Substitutions in a nanobody against a Vibrio cold-shock protein

The target was a cold-shock protein from the Vibrio harveyi group: MNGKIERLEGVITSLDQTFGNGGIGYLKDITNKSYFFHARYVDKGGYRMLNVGDKVTFYPIRAKSAMGAGPQARQIKKI

The starting nanobody, numbered sequentially along its chain, was: EVQLVESGGGLVQAGGSLRLSCVASGIDLSKTLVAWYRQPPGNERDWVATIFRSIKSYADSVKGRFTVSRDNAKNTLYLQMNSLEPEDTATYYCWDYLEGIWGQGTLVTVSS

In silico complex, binder last:
Amino acid sequence: MNGKIERLEGVITSLDQTFGNGGIGYLKDITNKSYFFHARYVDKGGYRMLNVGDKVTFYPIRAKSAMGAGPQARQIKKI
Amino acid sequence: EVQLVESGGGLVQAGGSLRLSCVASGIDLSKTLVAWYRQPPGNERDWVATIFRSIKSYADSVKGRFTVSRDNAKNTLYLQMNSLEPEDTATYYCWDYLEGIWGQGTLVTVSS
């Protein structure tokens, strides 16, 4: 194990396909914490197949001052 | 040209309240994702709150005490800070996602 945080489960809560360069979204985990994501971080280019309410798994990224919109999600996969 | 200008910082006693403002020019805050960050003395800049359209999110450390809002007519982002603690002492910055621009910051000092 390389010390990475375990994948979390979440639900897509919003999608905006026109914002930014390629689209964005938000998802919430089981504790109701929200995570921002850019479409580029959805596995296998699957962003346009997502719908609000879809269940996903993802890696959480802690918010940082550089390049961040708060907590973020990476490697998002629809389940 | 995009500019963000923060104001409203100052010295306040623990338990007190302050409202910060971030006035934008050159960008419409209703059409971007905007956030508040803070940098405590000698520390990294930390995320505080984000607003995008009607979606608001908060760092765990401020949830229930801070409220982010936007006045679209004034093109201004606000941060209402209640129940302030000494650990909230920091320079507060606003930031926009589309241009990646930071304001110059406004200092908040919370005394015990």

All structures and effects on binding described here were computed, not measured.

The first candidate, R53N, I55V and L98P, was predicted to impair binding severely. In the nanobody's CDR2, R53 had formed a salt bridge with target D16 and I55 had rested against target Y26, while L98 in CDR3 met target F19. The substitutions removed the charge, shortened a hydrophobic side chain and constrained the backbone. The candidate could not be placed reliably on the target, so its contacts were unknown.

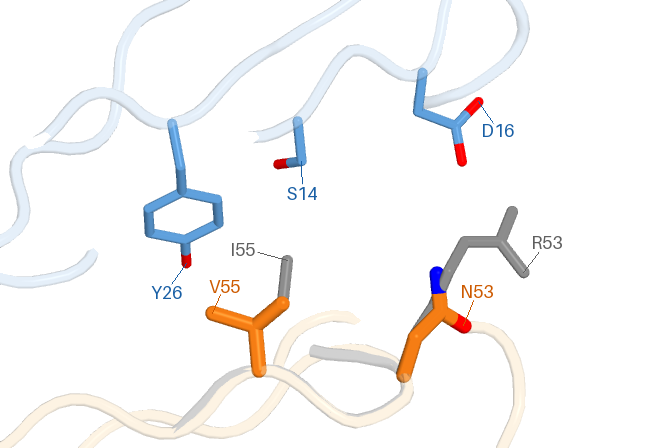
I55V and R53N overlaid on the parent's pose near target D16 and Y26, with old side chains gray, new ones orange and target residues blue. These views use one predicted model apiece and draw its polar contacts as dashes; the text goes by what most predictions agree on, which may be fewer bonds.

With K31R, I55V and Y97R, the nanobody was expected to be a much weaker binder. Y97 in CDR3 had lain against target F19 and F36, whereas K31 in CDR1 only grazed F19. No dependable complex emerged, but a charged arginine seemed a poor substitute for a ring beside these phenylalanines.

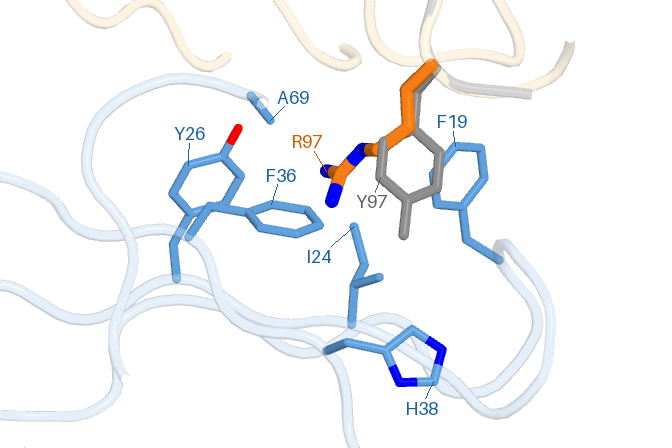
Y97R overlaid on the parent's pose near target F19 and F36.

Combining L33I, S57L and W95Y was predicted to impair binding greatly. L33 in CDR1 had contacted target F19, F36 and A69, W95 in CDR3 had covered target G68, and S57 in CDR2 had brushed target Y26 and S34. The new arrangement was uncertain. L33I and W95Y kept their broad chemistry, so shape may have mattered.

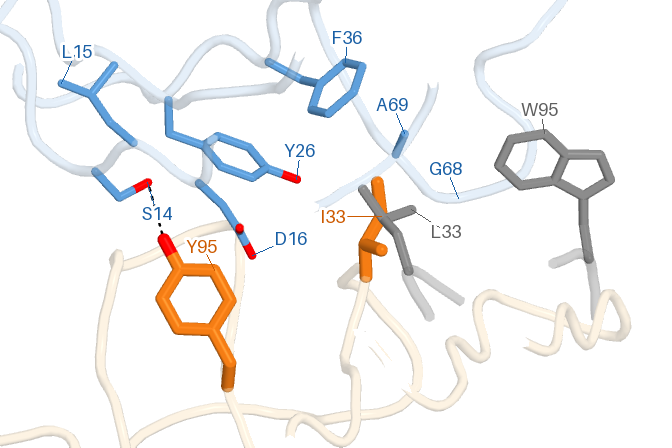
L33I and W95Y with target F36, G68 and A69.

A candidate carrying L33F, T50I and I55N was expected to be a far weaker binder. T50 in CDR2 had hydrogen-bonded to the backbone of target A69, and isoleucine has no hydroxyl for that role. Crowding beside target F36 or added polarity beside Y26 could also have contributed, though no reliable structure showed this.

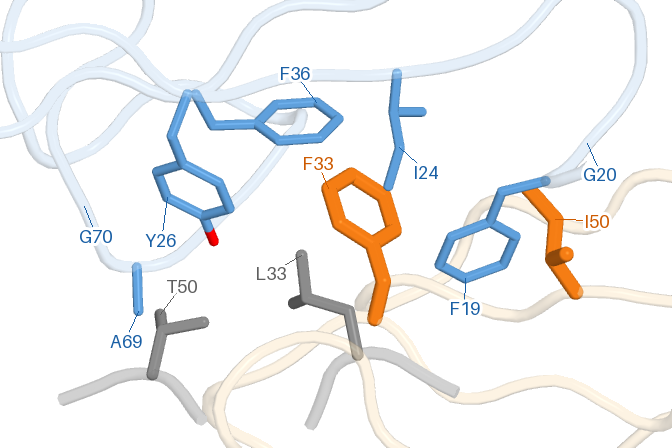
L33F and T50I with target F19, F36 and A69.

Together, K31W, I55W, W95L and Y97M were predicted to impair binding sharply. They removed the CDR3 rings that had met target G68, F19 and F36 and added bulk near target F19 and Y26. The binding mode was unresolved, but hydrophobicity alone apparently did not suffice.

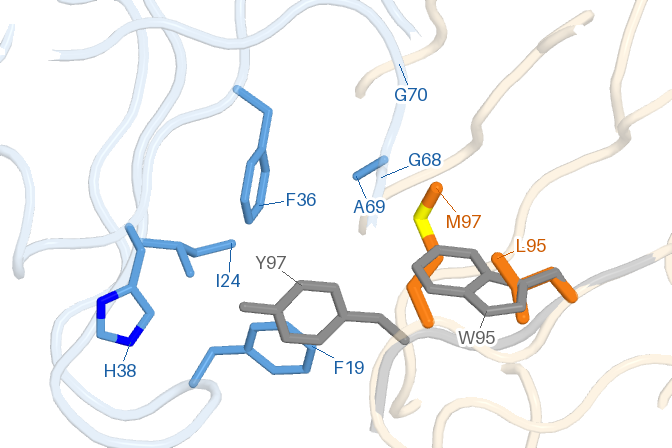
Y97M and W95L overlaid on the parent's pose near target F19, F36 and G68.

K31I, T50V and F52M were expected to make a much weaker binder. F52 in CDR2 had nestled among target D16, F19, I24 and Y26. Methionine lacks its flat face, and valine lacks the hydroxyl that T50 could offer target A69. Either loss was a plausible cause, although the new contacts could not be established.

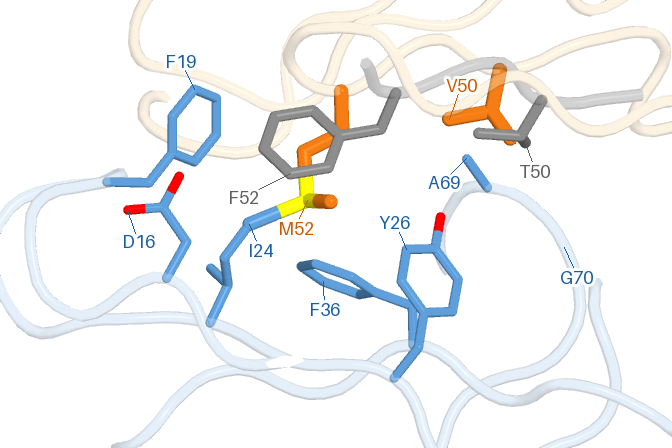
F52M and T50V with target F19, I24, Y26 and A69.

The set F52Y, R53L, S57H and L98I was predicted to impair binding. Y52 gained a hydrogen bond to target D16, but L53 could not keep the salt bridge and scarcely reached that residue. H57 settled against target Y26, which binder residues 52 and 55 no longer engaged. I98 still met target F19, while framework W47 lost target A63. The gains apparently did not repay the losses.

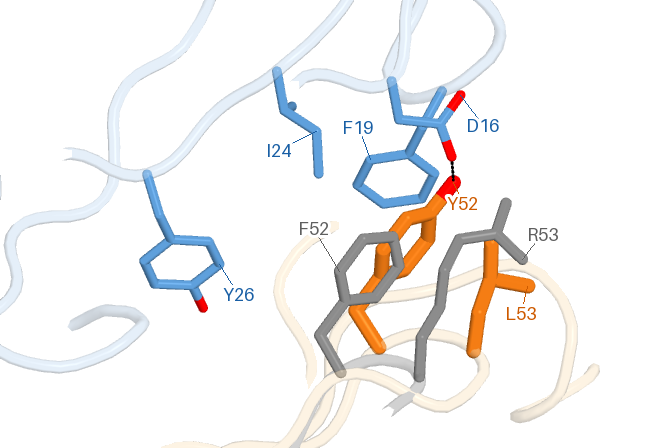
F52Y and R53L with target D16, F19, I24 and Y26.

With D28I, R53K and S57V, the nanobody was expected to be a stronger binder. Where serine had made only glancing contact, V57 sat against target Y26 and S34. K53 preserved the salt bridge to target D16, and position 28 in CDR1 had no lasting contact before or after. A snug fit of valine against the tyrosine ring was a reasonable explanation, though it was not tested alone. This candidate became the parent.

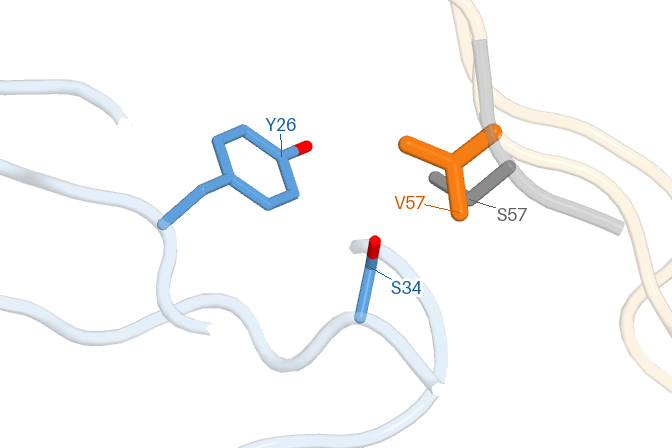
S57V with target Y26 and S34.

On the new parent, L33E, Y97H and L98P were predicted to impair binding severely. All three original side chains had gathered around target F19, with L33 and Y97 also reaching target F36. No trustworthy placement was found, but burying a carboxylate against these rings would probably be costly.

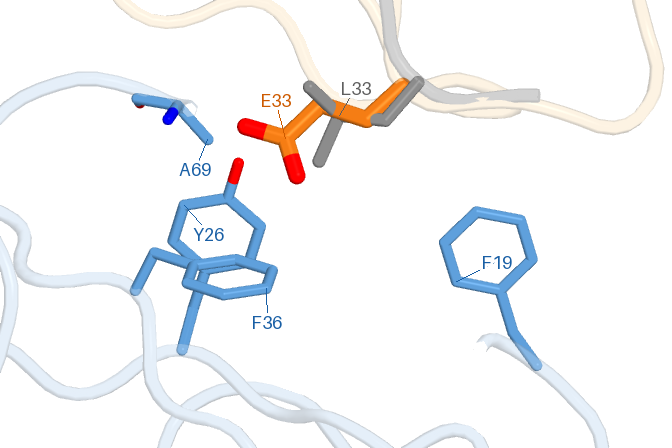
L33E overlaid on the parent's pose near target F19, F36 and A69.

The candidate with K31A, T50D, I55T and Y97Q was expected to be a far weaker binder. It put an acid where T50 had bonded to target A69, and more polar side chains where I55 and Y97 had covered target Y26, F19 and F36. Its orientation was uncertain, leaving lost hydrophobic contact as one possible cause.

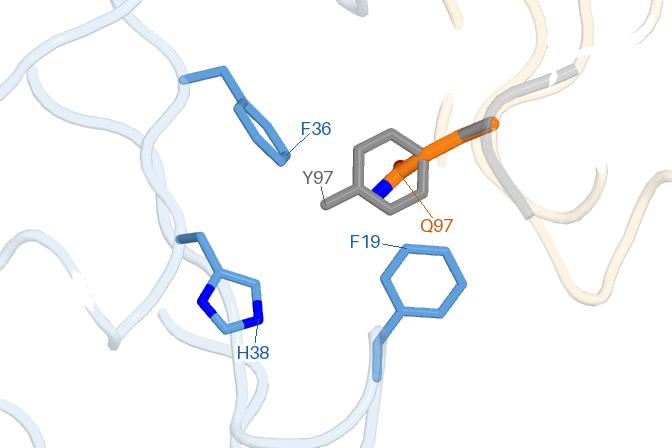
Y97Q overlaid on the parent's pose near target F19, F36 and H38.

I55F, V57A and L98H were jointly predicted to impair binding greatly. F55 still lay against target Y26, and binder L33 gained contact with that ring. However, A57 lost Y26 and only skimmed target S34, while H98 gave up target F19 without finding a steady partner. This suggested that the aliphatic contacts at 57 and 98 were worth keeping.

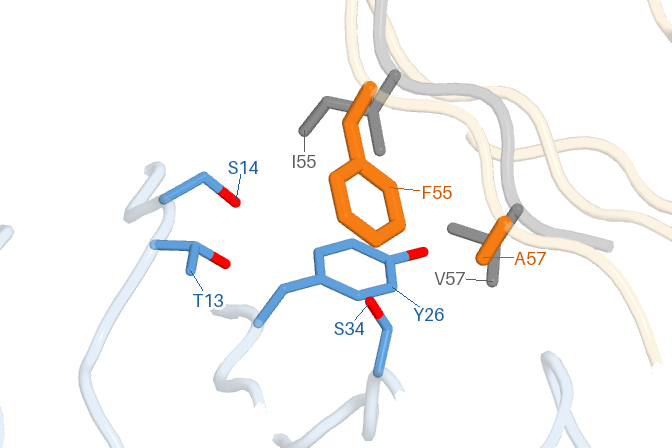
I55F and V57A with target Y26 and S34.

L33E, K53L and Y97D were expected to yield a much weaker binder. Acids replaced residues that had covered target F19 and F36, and the positive partner of target D16 disappeared. The chemistry seemed mismatched at both sites, although the complex could not be modelled with confidence.

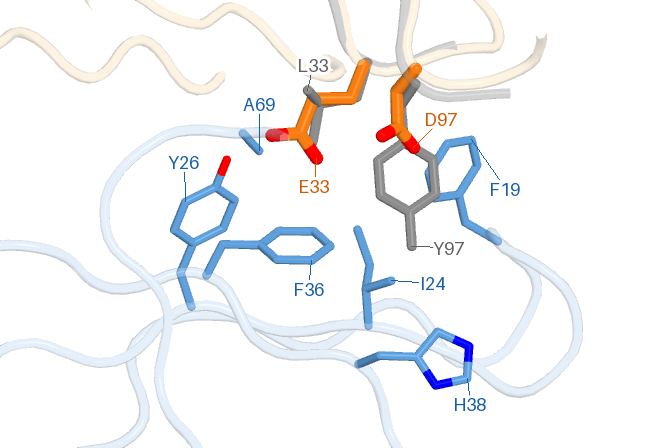
L33E and Y97D overlaid on the parent's pose near target F19 and F36.

Introducing L33R, F52L and L98I was predicted to impair binding sharply. A charge replaced the leucine beside target F19 and F36, and the ring facing target D16, F19 and I24 was removed. With no reliable geometry, these effects could not be separated from the subtler change at 98.

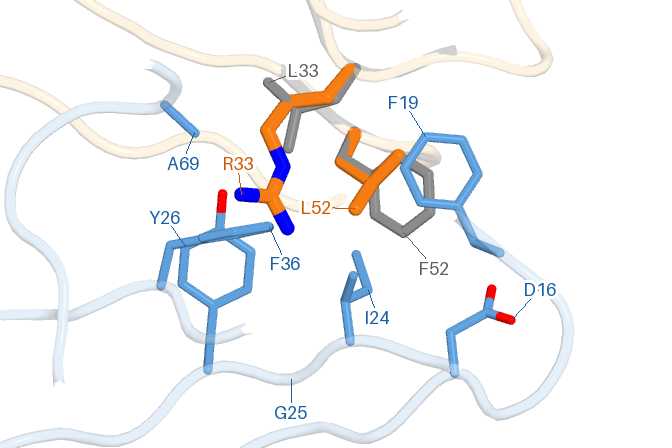
L33R and F52L overlaid on the parent's pose near target F19, I24 and F36.

A nanobody bearing L33W, V57F, Y97R and L98F was expected to be a far weaker binder. Aliphatic residues that had fitted against target F19, F36 and Y26 became bulky aromatics, and arginine again replaced Y97. Crowding or buried charge may have been responsible, but the new interface was undetermined.

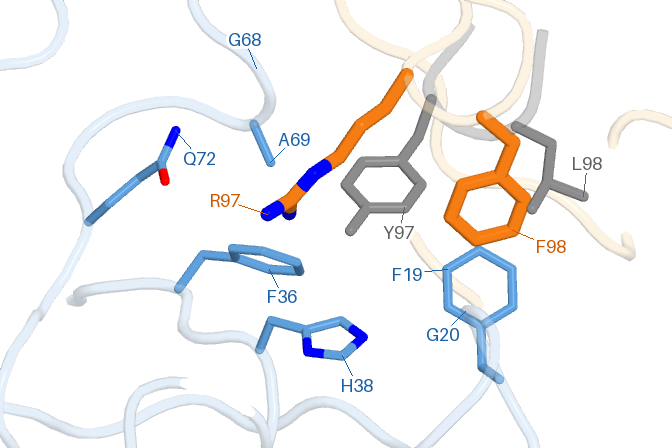
Y97R and L98F overlaid on the parent's pose near target F19 and F36.

The combination L33W, F52I and Y97W was predicted to impair binding severely. The parent's side chains had all contacted target F19, and their replacements stayed hydrophobic while changing size and shape. No convincing complex formed in the prediction, which suggested that this patch needed a close steric match.

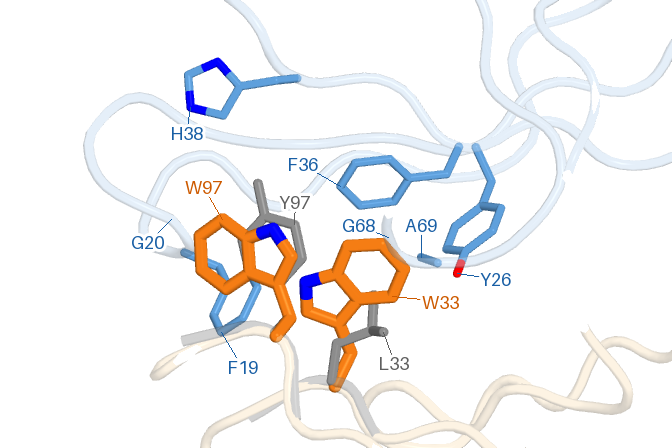
L33W and Y97W overlaid on the parent's pose near target F19 and F36.

With S54D and K56L in CDR2 and E99V and G100N in CDR3, the candidate was expected to be a stronger binder. None of these positions touched the target consistently before or after, so the contacts did not explain the gain. All four substitutions were carried forward in the parent.

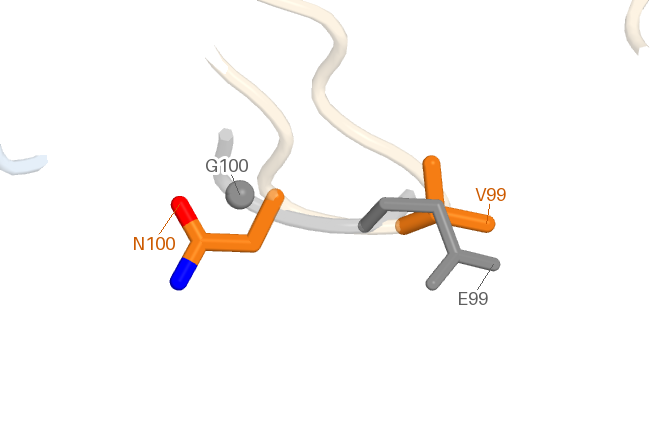
G100N and E99V, with no target residue close enough to be drawn.

Against that parent, K31I, I55S and W95H were predicted to impair binding greatly. Smaller, more polar residues replaced I55 beside target Y26 and W95 over target G68. They probably offered less surface for packing, though the candidate's position on the target remained unclear.

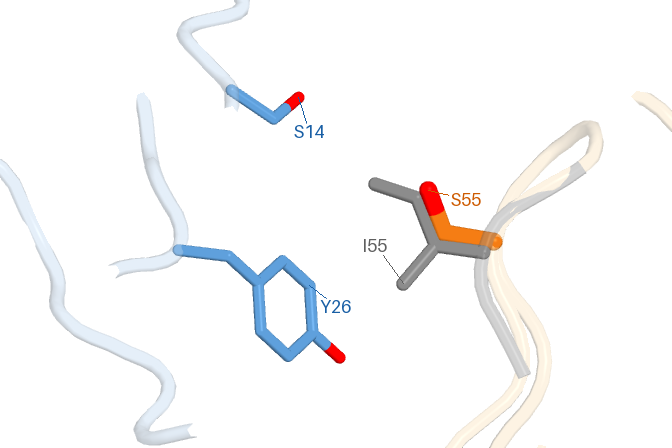
I55S overlaid on the parent's pose near target S14 and Y26.

The best design carried D28I, R53K, S54D, K56L, S57V, E99V and G100N. It was expected to be a much stronger binder than the starting nanobody, and its interface was modelled with moderate confidence. Its sequence was: EVQLVESGGGLVQAGGSLRLSCVASGIILSKTLVAWYRQPPGNERDWVATIFKDILVYADSVKGRFTVSRDNAKNTLYLQMNSLEPEDTATYYCWDYLVNIWGQGTLVTVSS

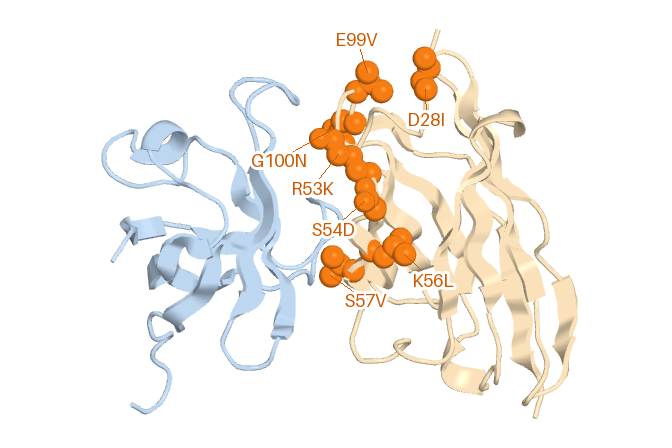
The final complex, with the target pale blue, the binder pale orange and side chains that differ from the start as orange spheres.

Overall, the predictions favored a closely fitted hydrophobic surface over the target's aromatic residues. Binder L33 and Y97 covered target F19 and F36, with an aromatic F52 and an aliphatic L98 also meeting F19. Branched aliphatic side chains at 55 and 57 suited target Y26, and a positive charge at 53 paired with target D16. The target loop from A63 to P71 was met by binder tryptophans W47, W95 and W102, while binder Y37 and T50 hydrogen-bonded to its backbone.

The predictions disfavored candidates that put charge or extra bulk at 33 or 97, made 55 polar, removed the hydroxyl at 50 or the charge at 53, or replaced F52, W95 or L98. Because substitutions always came in groups, these preferences for individual positions remained inferences.